# Reading an antibody interface on a Streptomyces DUF4839 protein

A threonine in a surface loop is the landmark of this site: the starting antibody meets it with both side chains and backbone. It belongs to our target, a DUF4839 domain-containing protein from Streptomyces, possibly represented here by a single domain. All structures and binding outcomes below come from computation, and none from experiment.

Target: MITAQNSPEFAALLKAAPCGEANVNFATEHEGQTVAFDGSIRHMAAHADDQTRYDFLLGPGDKGPQTTDGPNFKYEDVNTGNLHLTGKEVPATIAVGDEFRFIAEVIEFNTAQCLFRLAPVSTETR

Starting antibody Fv: VH: DVQLQQSGAELVRPGASVKLSCKASGYDFDLYSIHWVKQTPVHGLEWIGAILLVFGYEAYSQKFKGKATKTADKSSSTAYMELRSLTSEDSAVYYCTITDILKEDLFYWGQGTLVTVSS VL: DIVMTQSPKSMSMSVGERVTLSCKASENVLSSVSWYQQKPEQSPKLLIYGASNRHTGVPDRFTGSGSATDFTLTLSSVQAEDLADYYCGQYWLAKATFGAGTKLELK

This is the structural model for those sequences.
Amino acid sequence: MITAQNSPEFAALLKAAPCGEANVNFATEHEGQTVAFDGSIRHMAAHADDQTRYDFLLGPGDKGPQTTDGPNFKYEDVNTGNLHLTGKEVPATIAVGDEFRFIAEVIEFNTAQCLFRLAPVSTETR
Amino acid sequence: DVQLQQSGAELVRPGASVKLSCKASGYDFDLYSIHWVKQTPVHGLEWIGAILLVFGYEAYSQKFKGKATKTADKSSSTAYMELRSLTSEDSAVYYCTITDILKEDLFYWGQGTLVTVSS
Amino acid sequence: DIVMTQSPKSMSMSVGERVTLSCKASENVLSSVSWYQQKPEQSPKLLIYGASNRHTGVPDRFTGSGSATDFTLTLSSVQAEDLADYYCGQYWLAKATFGAGTKLELK
Repeated sequence: MITAQNSPEFAALLKAAPCGEANVNFATEHEGQTVAFDGSIRHMAAHADDQTRYDFLLGPGDKGPQTTDGPNFKYEDVNTGNLHLTGKEVPATIAVGDEFRFIAEVIEFNTAQCLFRLAPVSTETR
Repeated sequence: DVQLQQSGAELVRPGASVKLSCKASGYDFDLYSIHWVKQTPVHGLEWIGAILLVFGYEAYSQKFKGKATKTADKSSSTAYMELRSLTSEDSAVYYCTITDILKEDLFYWGQGTLVTVSS
Repeated sequence: DIVMTQSPKSMSMSVGERVTLSCKASENVLSSVSWYQQKPEQSPKLLIYGASNRHTGVPDRFTGSGSATDFTLTLSSVQAEDLADYYCGQYWLAKATFGAGTKLELK
């Protein structure tokens, strides 16, 4: 599991511009590996017409939609069960600005939209 | 559906400036990646630059740095592009285009704005 | 800048023929390529994104393929309404460049 504490490369990525070669290289090098970071929900929307499935935009740090540094992480087409919410005081609902420790699998970096695609593994209250 | 409405045709003199607008409706404006593209018969489609609003990120084609300035107004869901120090080489159709950063298949083009620079 | 080279510049086809358009990138762009259709006096319309994904409402006779540097758009059976200019564009790291286009004409 890759974290900012055990990976200088990942620590640098979390502070870099959201769109650059660092994103491409990290995603290519670490495809299928698990990352963990403290972050917040920048945005969420229903996936297609299905109100039980969502697309999430996540960012490092605690400012939700105000977070401008680091990758724009995306969970695509997930339900709330896929998040595997754990910890103390698990919220009844998920909303923009909510803060978690995200544990996720590296999927790819979409270079056209500058989105770093992840798959959720677990989501911990902090 | 997302709709893009661009401002009307402009007939302007050399040396002047023009500010083009692109109003988006039908979707959350903050989620757009907004691009500007110039089209001429000689050069075809030329990318000018982009604003990725939720990222606070901007990029310009090197050719258009100093020529074009992009801005956006969230309250009116409108993107703007100002072209300055106009010459006959700036005569073109200018498009805005958007992509939804969460839905990869939302690539909409505005209807285009004709700018004609004539003495 | 990443150069997108399209070929051919133009072609004349009969309705029902299969056509293949080529787009080559000067650098590896993975699958960050889109294809657009432009009819006279209209804005471009998206056909294919991510090299191979059809945009909603695009007929399945349009197929995109390729990765890295070599990309194609194939029309399995050209229809009269498919007569247009076709452009590829790449969006590597949110910076775009476009090919010069291919004009598709009816014989």

Numbering runs sequentially along each chain rather than following an antibody convention. Each design is built on and compared with the template, the best design so far.

## 1. Heavy-chain 104 and 107, light-chain 55

Heavy-chain Glu104, which grazes target Gln113, goes to Ser. Heavy-chain Phe107 to Arg and light-chain His55 to Ala replace residues without steady target contact.

Predicted binding is reduced. Ser104 only brushes target Asn110 and Gln113, and the other two still make no steady contact. The antibody shifts, gaining a salt bridge but losing the hydrogen bond from heavy-chain Asp28 to target His43. No single replacement can be blamed.

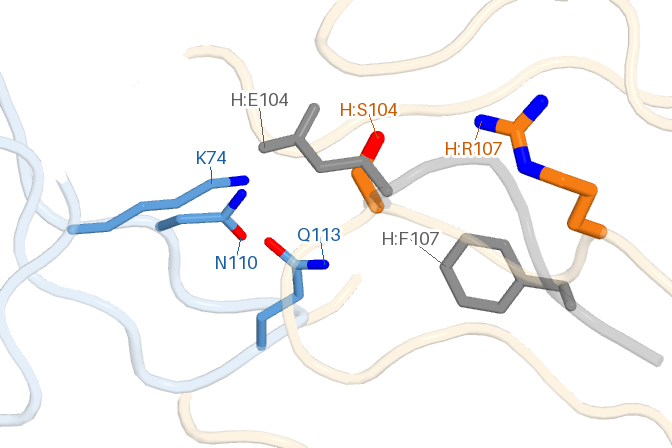
Heavy-chain Glu104 to Ser and Phe107 to Arg with target Lys74, Asn110 and Gln113; old side chains are gray, new ones orange and target residues blue. Each close-up shows one of several predicted models, with close polar atoms joined by dashes; the text counts only contacts that most of the models share.

## 2. Light-chain 93

Light-chain Leu93 goes to Ile. This CDR-L3 leucine lies against target Cys19, Gly20, Glu21 and the landmark Thr111, with which it shares a backbone hydrogen bond.

The design is strongly disfavored by the calculation, and no reliable pose emerges. Isoleucine branches right beside the backbone, so it may crowd that pairing.

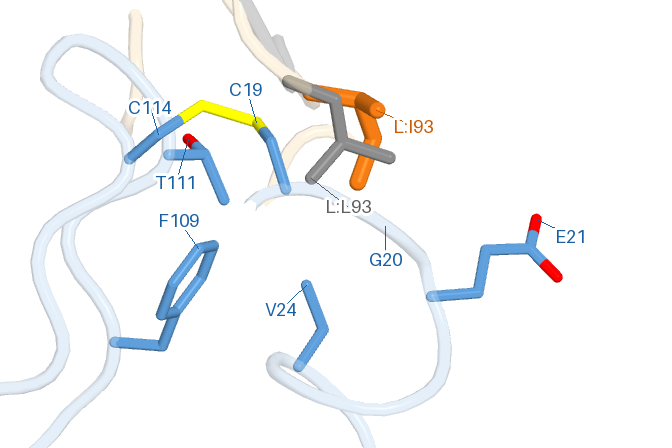
Light-chain Leu93 to Ile with target Cys19, Gly20, Glu21 and Thr111.

## 3. Heavy-chain 55 and 102, light-chain 93

Heavy-chain Phe55, which touches target Pro18, Asn72, Cys114 and Leu115, goes to Tyr. Heavy-chain Leu102, against target His43 and Lys74, goes to Thr, and light-chain Leu93 goes to Phe.

The modelled interface deteriorates. Phe93 keeps leucine's contacts and adds target Val24 and Phe109. However, Tyr55 loses Pro18 and Cys114, and Thr102 hardly reaches the target, so lost heavy-chain packing is a plausible cause.

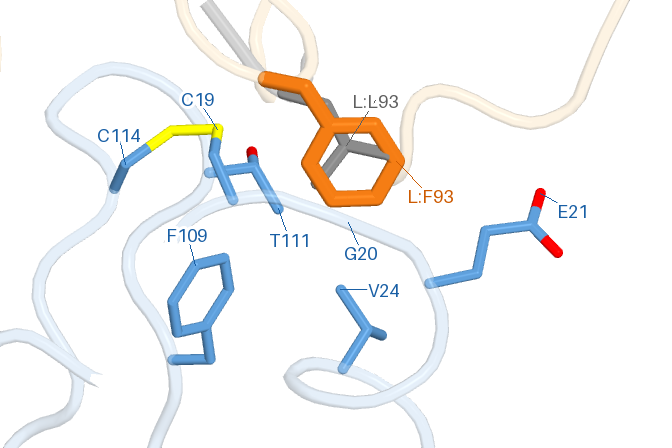
Light-chain Leu93 to Phe with target Cys19, Val24, Phe109 and Thr111.

## 4. Heavy-chain 31, light-chain 92

Heavy-chain Leu31, resting on target His43, goes to His. Light-chain Trp92, covering target Val24 and Thr111, goes to Gln.

This design underperforms in silico. His31 touches and hydrogen-bonds to His43, and Gln92 bonds to Thr111, but heavy-chain Asp28 and light-chain Ser32 lose their bonds to those same residues. The likely net effect is a swap of polar partners at the cost of aromatic packing.

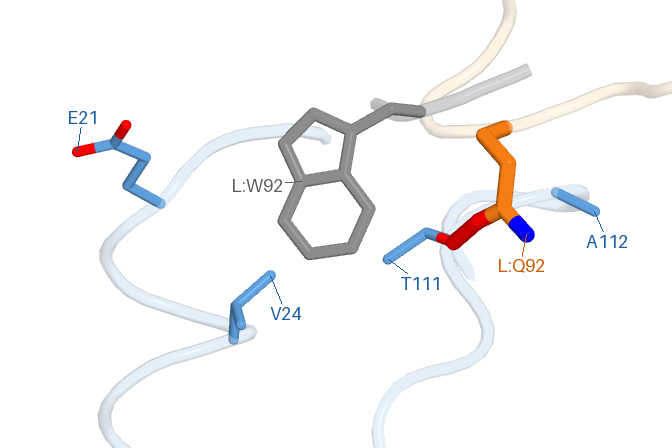
Light-chain Trp92 to Gln with target Glu21, Val24 and Thr111.

## 5. Heavy-chain 31

Heavy-chain Leu31 to Gly removes the CDR-H1 side chain that leans on target His43.

The modelled interaction gets weaker. Gly31 scarcely meets His43, and heavy-chain Asp28 again loses its hydrogen bond. Leucine probably supplies nonpolar cover while helping to position its neighbor.

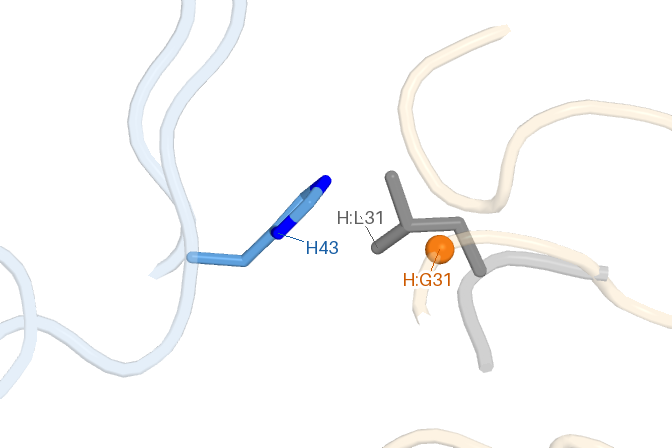
Heavy-chain Leu31 to Gly with target His43.

## 6. Heavy-chain 104, light-chain 32

Heavy-chain Glu104, at the edge of target Gln113, goes to Gly. Light-chain Ser32, hydrogen-bonded to target Thr111, goes to Arg.

Predicted binding is improved, and this design becomes the template. Gly104 makes a backbone hydrogen bond to Gln113, against which heavy-chain Ile101 now settles. Arg32 forms a salt bridge with target Glu108 and lies along Asn110. Glycine may let CDR-H3 approach more closely, although either replacement could account for the gain.

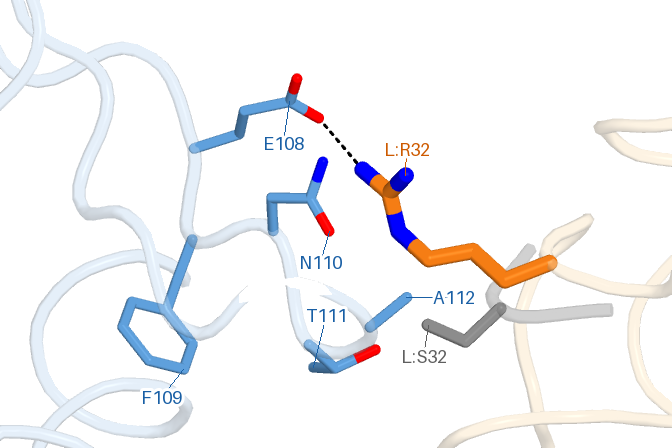
Light-chain Ser32 to Arg with target Glu108, Asn110 and Thr111.

## 7. Heavy-chain 102 and 107

Heavy-chain Leu102, which now contacts target Lys74 through packing and a backbone hydrogen bond, goes to Phe. Heavy-chain Phe107, just within reach of target Gln113, goes to Leu.

The calculation disfavors the pair. Phe102 touches target Asp55 and Lys74 without the hydrogen bond, and Leu107 has no steady contact. Heavy-chain Ile101 and Gly104 also let go of Gln113, suggesting that CDR-H3 sits less snugly.

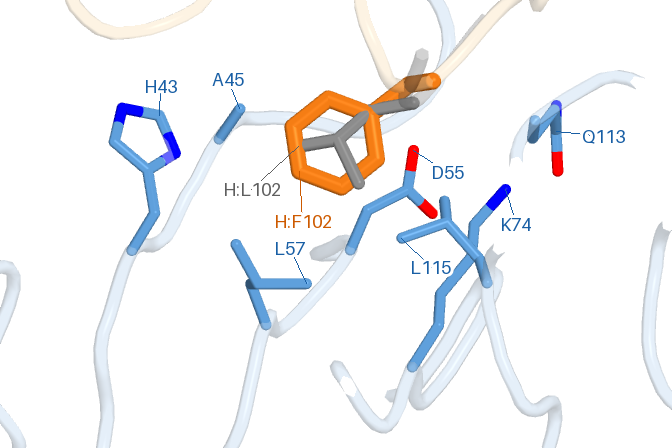
Heavy-chain Leu102 to Phe with target Asp55, Lys74 and Gln113.

## 8. Light-chain 92

Light-chain Trp92 goes to Tyr. In this template, the tryptophan hydrogen-bonds to target Glu21 and rests against Thr111.

Predicted binding is essentially unchanged, so the template stays. Tyrosine keeps both interactions and adds packing with Glu21. An aromatic ring with a hydrogen-bond donor appears sufficient here.

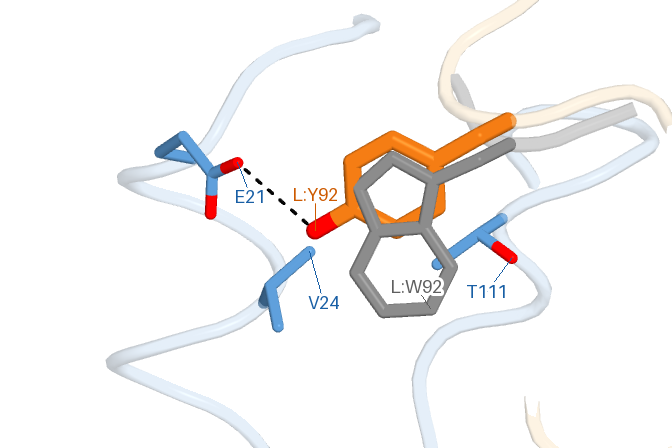
Light-chain Trp92 to Tyr with target Glu21, Val24 and Thr111.

## 9. Heavy-chain 55, light-chain 92 and 94

Heavy-chain Phe55 to Ala removes the ring touching target Pro18, Asn72, Cys114 and Leu115. Light-chain Trp92, at target Glu21 and Thr111, goes to Tyr. Light-chain Ala94, only skimming target Cys114 and nearby residues, goes to Met.

The modelled interface improves, and all three replacements enter the template. Ala55 retains only Pro18, Tyr92 preserves tryptophan's contacts, and Met94 now rests on Cys114. Since Tyr92 alone is neutral, the gain may come from methionine taking over surface that the ring vacates, though neither change is tested alone.

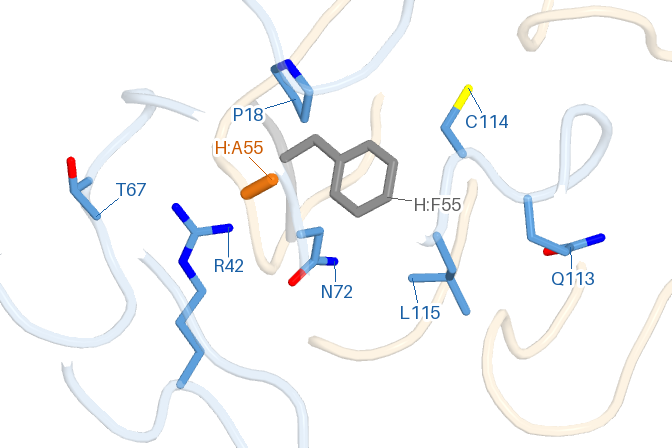
Heavy-chain Phe55 to Ala with target Pro18, Asn72, Cys114 and Leu115.

## 10. Heavy-chain 102, light-chain 91

Heavy-chain Leu102, against target Asp55, Leu57 and Lys74, goes to Lys. Light-chain Tyr91, against target Ala112, goes to Asp.

Predicted binding is sharply reduced. Lys102 merely grazes target Glu76, and Asp91 makes only glancing contact with Thr111 and Ala112. Charged groups are costly to bury, and these find no firm partner, which probably explains the lost packing.

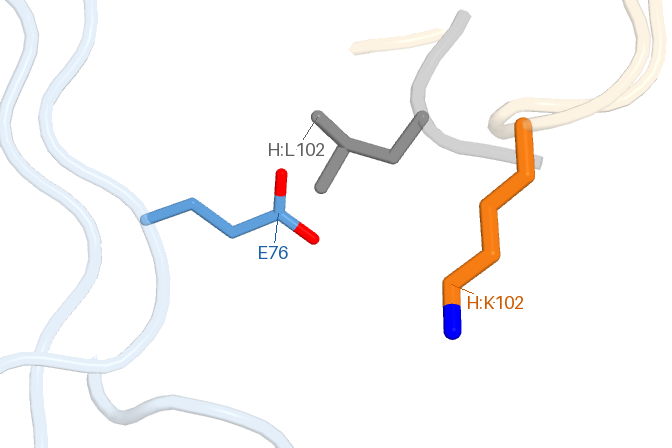
Heavy-chain Leu102 to Lys with target Glu76, the old binder laid onto the new pose.

## 11. Heavy-chain 55 and 104, light-chain 94

Heavy-chain Ala55, on target Pro18, goes to Tyr. Heavy-chain Gly104, backbone-bonded to target Gln113, returns to Glu. Light-chain Met94, on target Cys114, goes to Gly.

The modelled interaction gets much weaker, and the pose shifts. Tyr55 spreads across target Pro18, Cys19, Asn72 and Cys114, but Glu104 lacks the Gln113 bond and Gly94 leaves Cys114. The broader ring contact apparently cannot offset those losses.

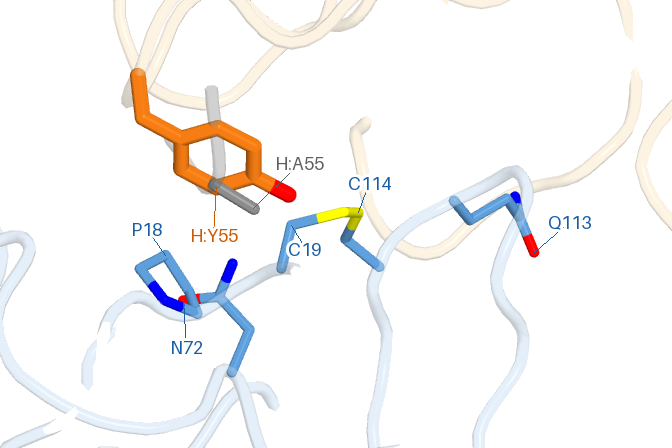
Heavy-chain Ala55 to Tyr with target Pro18, Cys19, Asn72 and Cys114, the old binder laid onto the new pose.

## 12. Heavy-chain 102, light-chain 93

Heavy-chain Leu102, beside target Asp55, Leu57 and Lys74, goes to Asn. Light-chain Leu93, backbone-paired with target Thr111, goes to Ile.

The design underperforms badly in silico and yields no trustworthy pose. Ile93 alone does the same in design 2, so we learn little about Asn102.

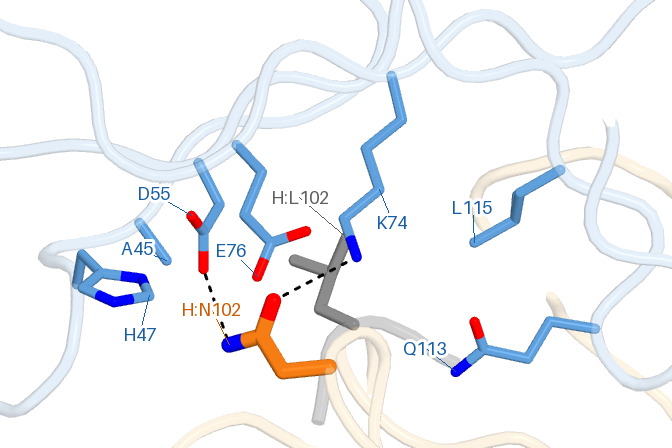
Heavy-chain Leu102 to Asn with target Asp55, Lys74 and Glu76.

## 13. Light-chain 32

Light-chain Arg32 goes to Leu. In the present template, this CDR-L1 arginine's steady contact is with target Ala112, rather than Glu108.

The replacement is favored by the calculation and joins the template. Leu32 covers both Thr111 and Ala112, while light-chain Met94 gains target Gln113. With the salt bridge already gone, a compact nonpolar side chain likely suits the methyl groups of Thr111 and Ala112 better.

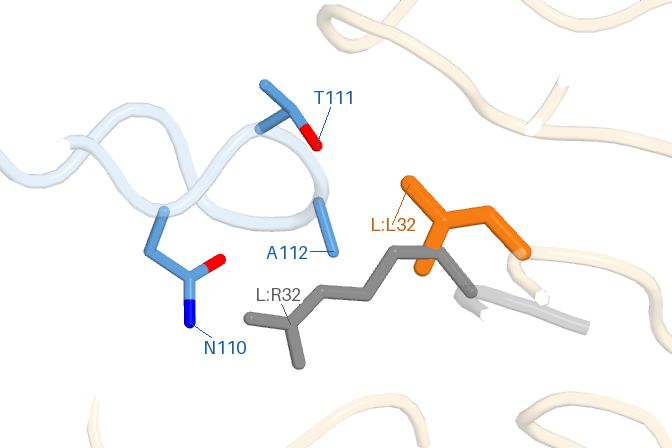
Light-chain Arg32 to Leu with target Asn110, Thr111 and Ala112.

## 14. Heavy-chain 99, light-chain 93

Heavy-chain Thr99, which has no steady target contact, goes to Asn. Light-chain Leu93, between target Thr111 and the Cys19 to Glu21 stretch, goes to Phe.

Predicted binding is about the same, and the template stands. Asn99 hydrogen-bonds to target Gln113, and Phe93 keeps the backbone pairing while reaching target Val24 and Phe109. Light-chain Tyr92 loses its bond to Glu21, perhaps cancelling these gains.

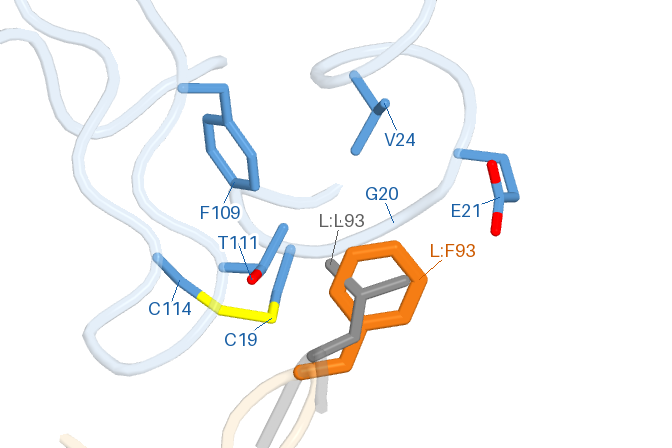
Light-chain Leu93 to Phe with target Glu21, Val24, Phe109 and Thr111.

## 15. Heavy-chain 99

Heavy-chain Thr99, still clear of the target, goes to Asn on its own.

The modelled interface is no better or worse, so threonine stays. Asn99 only brushes target Gln113. This position seems peripheral, which suggests that Phe93 is also roughly neutral in design 14.

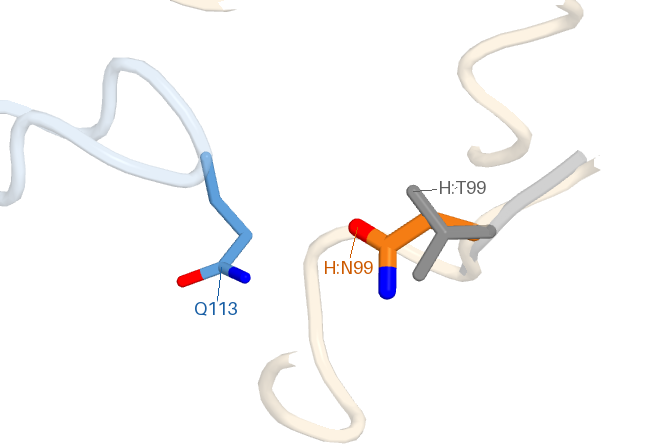
Heavy-chain Thr99 to Asn with target Gln113.

## What the target asks of a binder

Design 13 is the overall best, with a confidently modelled interface and predicted binding far better than at the start. It carries heavy-chain Phe55 to Ala and Glu104 to Gly, plus light-chain Ser32 to Leu, Trp92 to Tyr and Ala94 to Met.

Final design: VH: DVQLQQSGAELVRPGASVKLSCKASGYDFDLYSIHWVKQTPVHGLEWIGAILLVAGYEAYSQKFKGKATKTADKSSSTAYMELRSLTSEDSAVYYCTITDILKGDLFYWGQGTLVTVSS VL: DIVMTQSPKSMSMSVGERVTLSCKASENVLSLVSWYQQKPEQSPKLLIYGASNRHTGVPDRFTGSGSATDFTLTLSSVQAEDLADYYCGQYYLMKATFGAGTKLELK

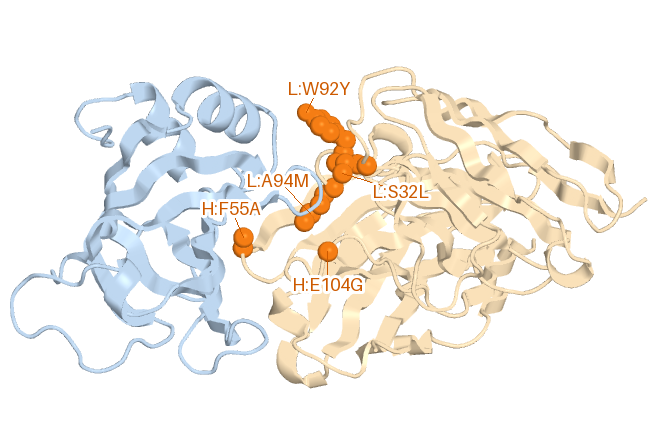
The whole final complex, with the target pale blue, the binder pale orange and side chains that differ from the start as orange spheres.

The predictions favor a largely nonpolar light-chain grip on the target loop around Thr111. Light-chain 93 pairs with its backbone and accepts Leu or, apparently, Phe. Light-chain Leu32 and Tyr91 cover target Ala112, light-chain 92 suits Trp or Tyr bonded to target Glu21, and light-chain Met94 reaches target Gln113 and Cys114.

On the heavy chain, the favored arrangement has Leu31 at target His43, Leu102 at target Lys74 and the Gly104 backbone at target Gln113. Position 55 can be small when light-chain Met94 is present, while heavy-chain Val54 and Tyr57 supply packing at target Leu57 and around Pro18.

The calculations argue most directly against Ile at light-chain 93 and Gly at heavy-chain 31. Replacing heavy-chain Leu102, or putting Asp at light-chain 91 or Gln at light-chain 92, is also disfavored, though only in combinations. Added contacts appear to help chiefly when the existing ones survive.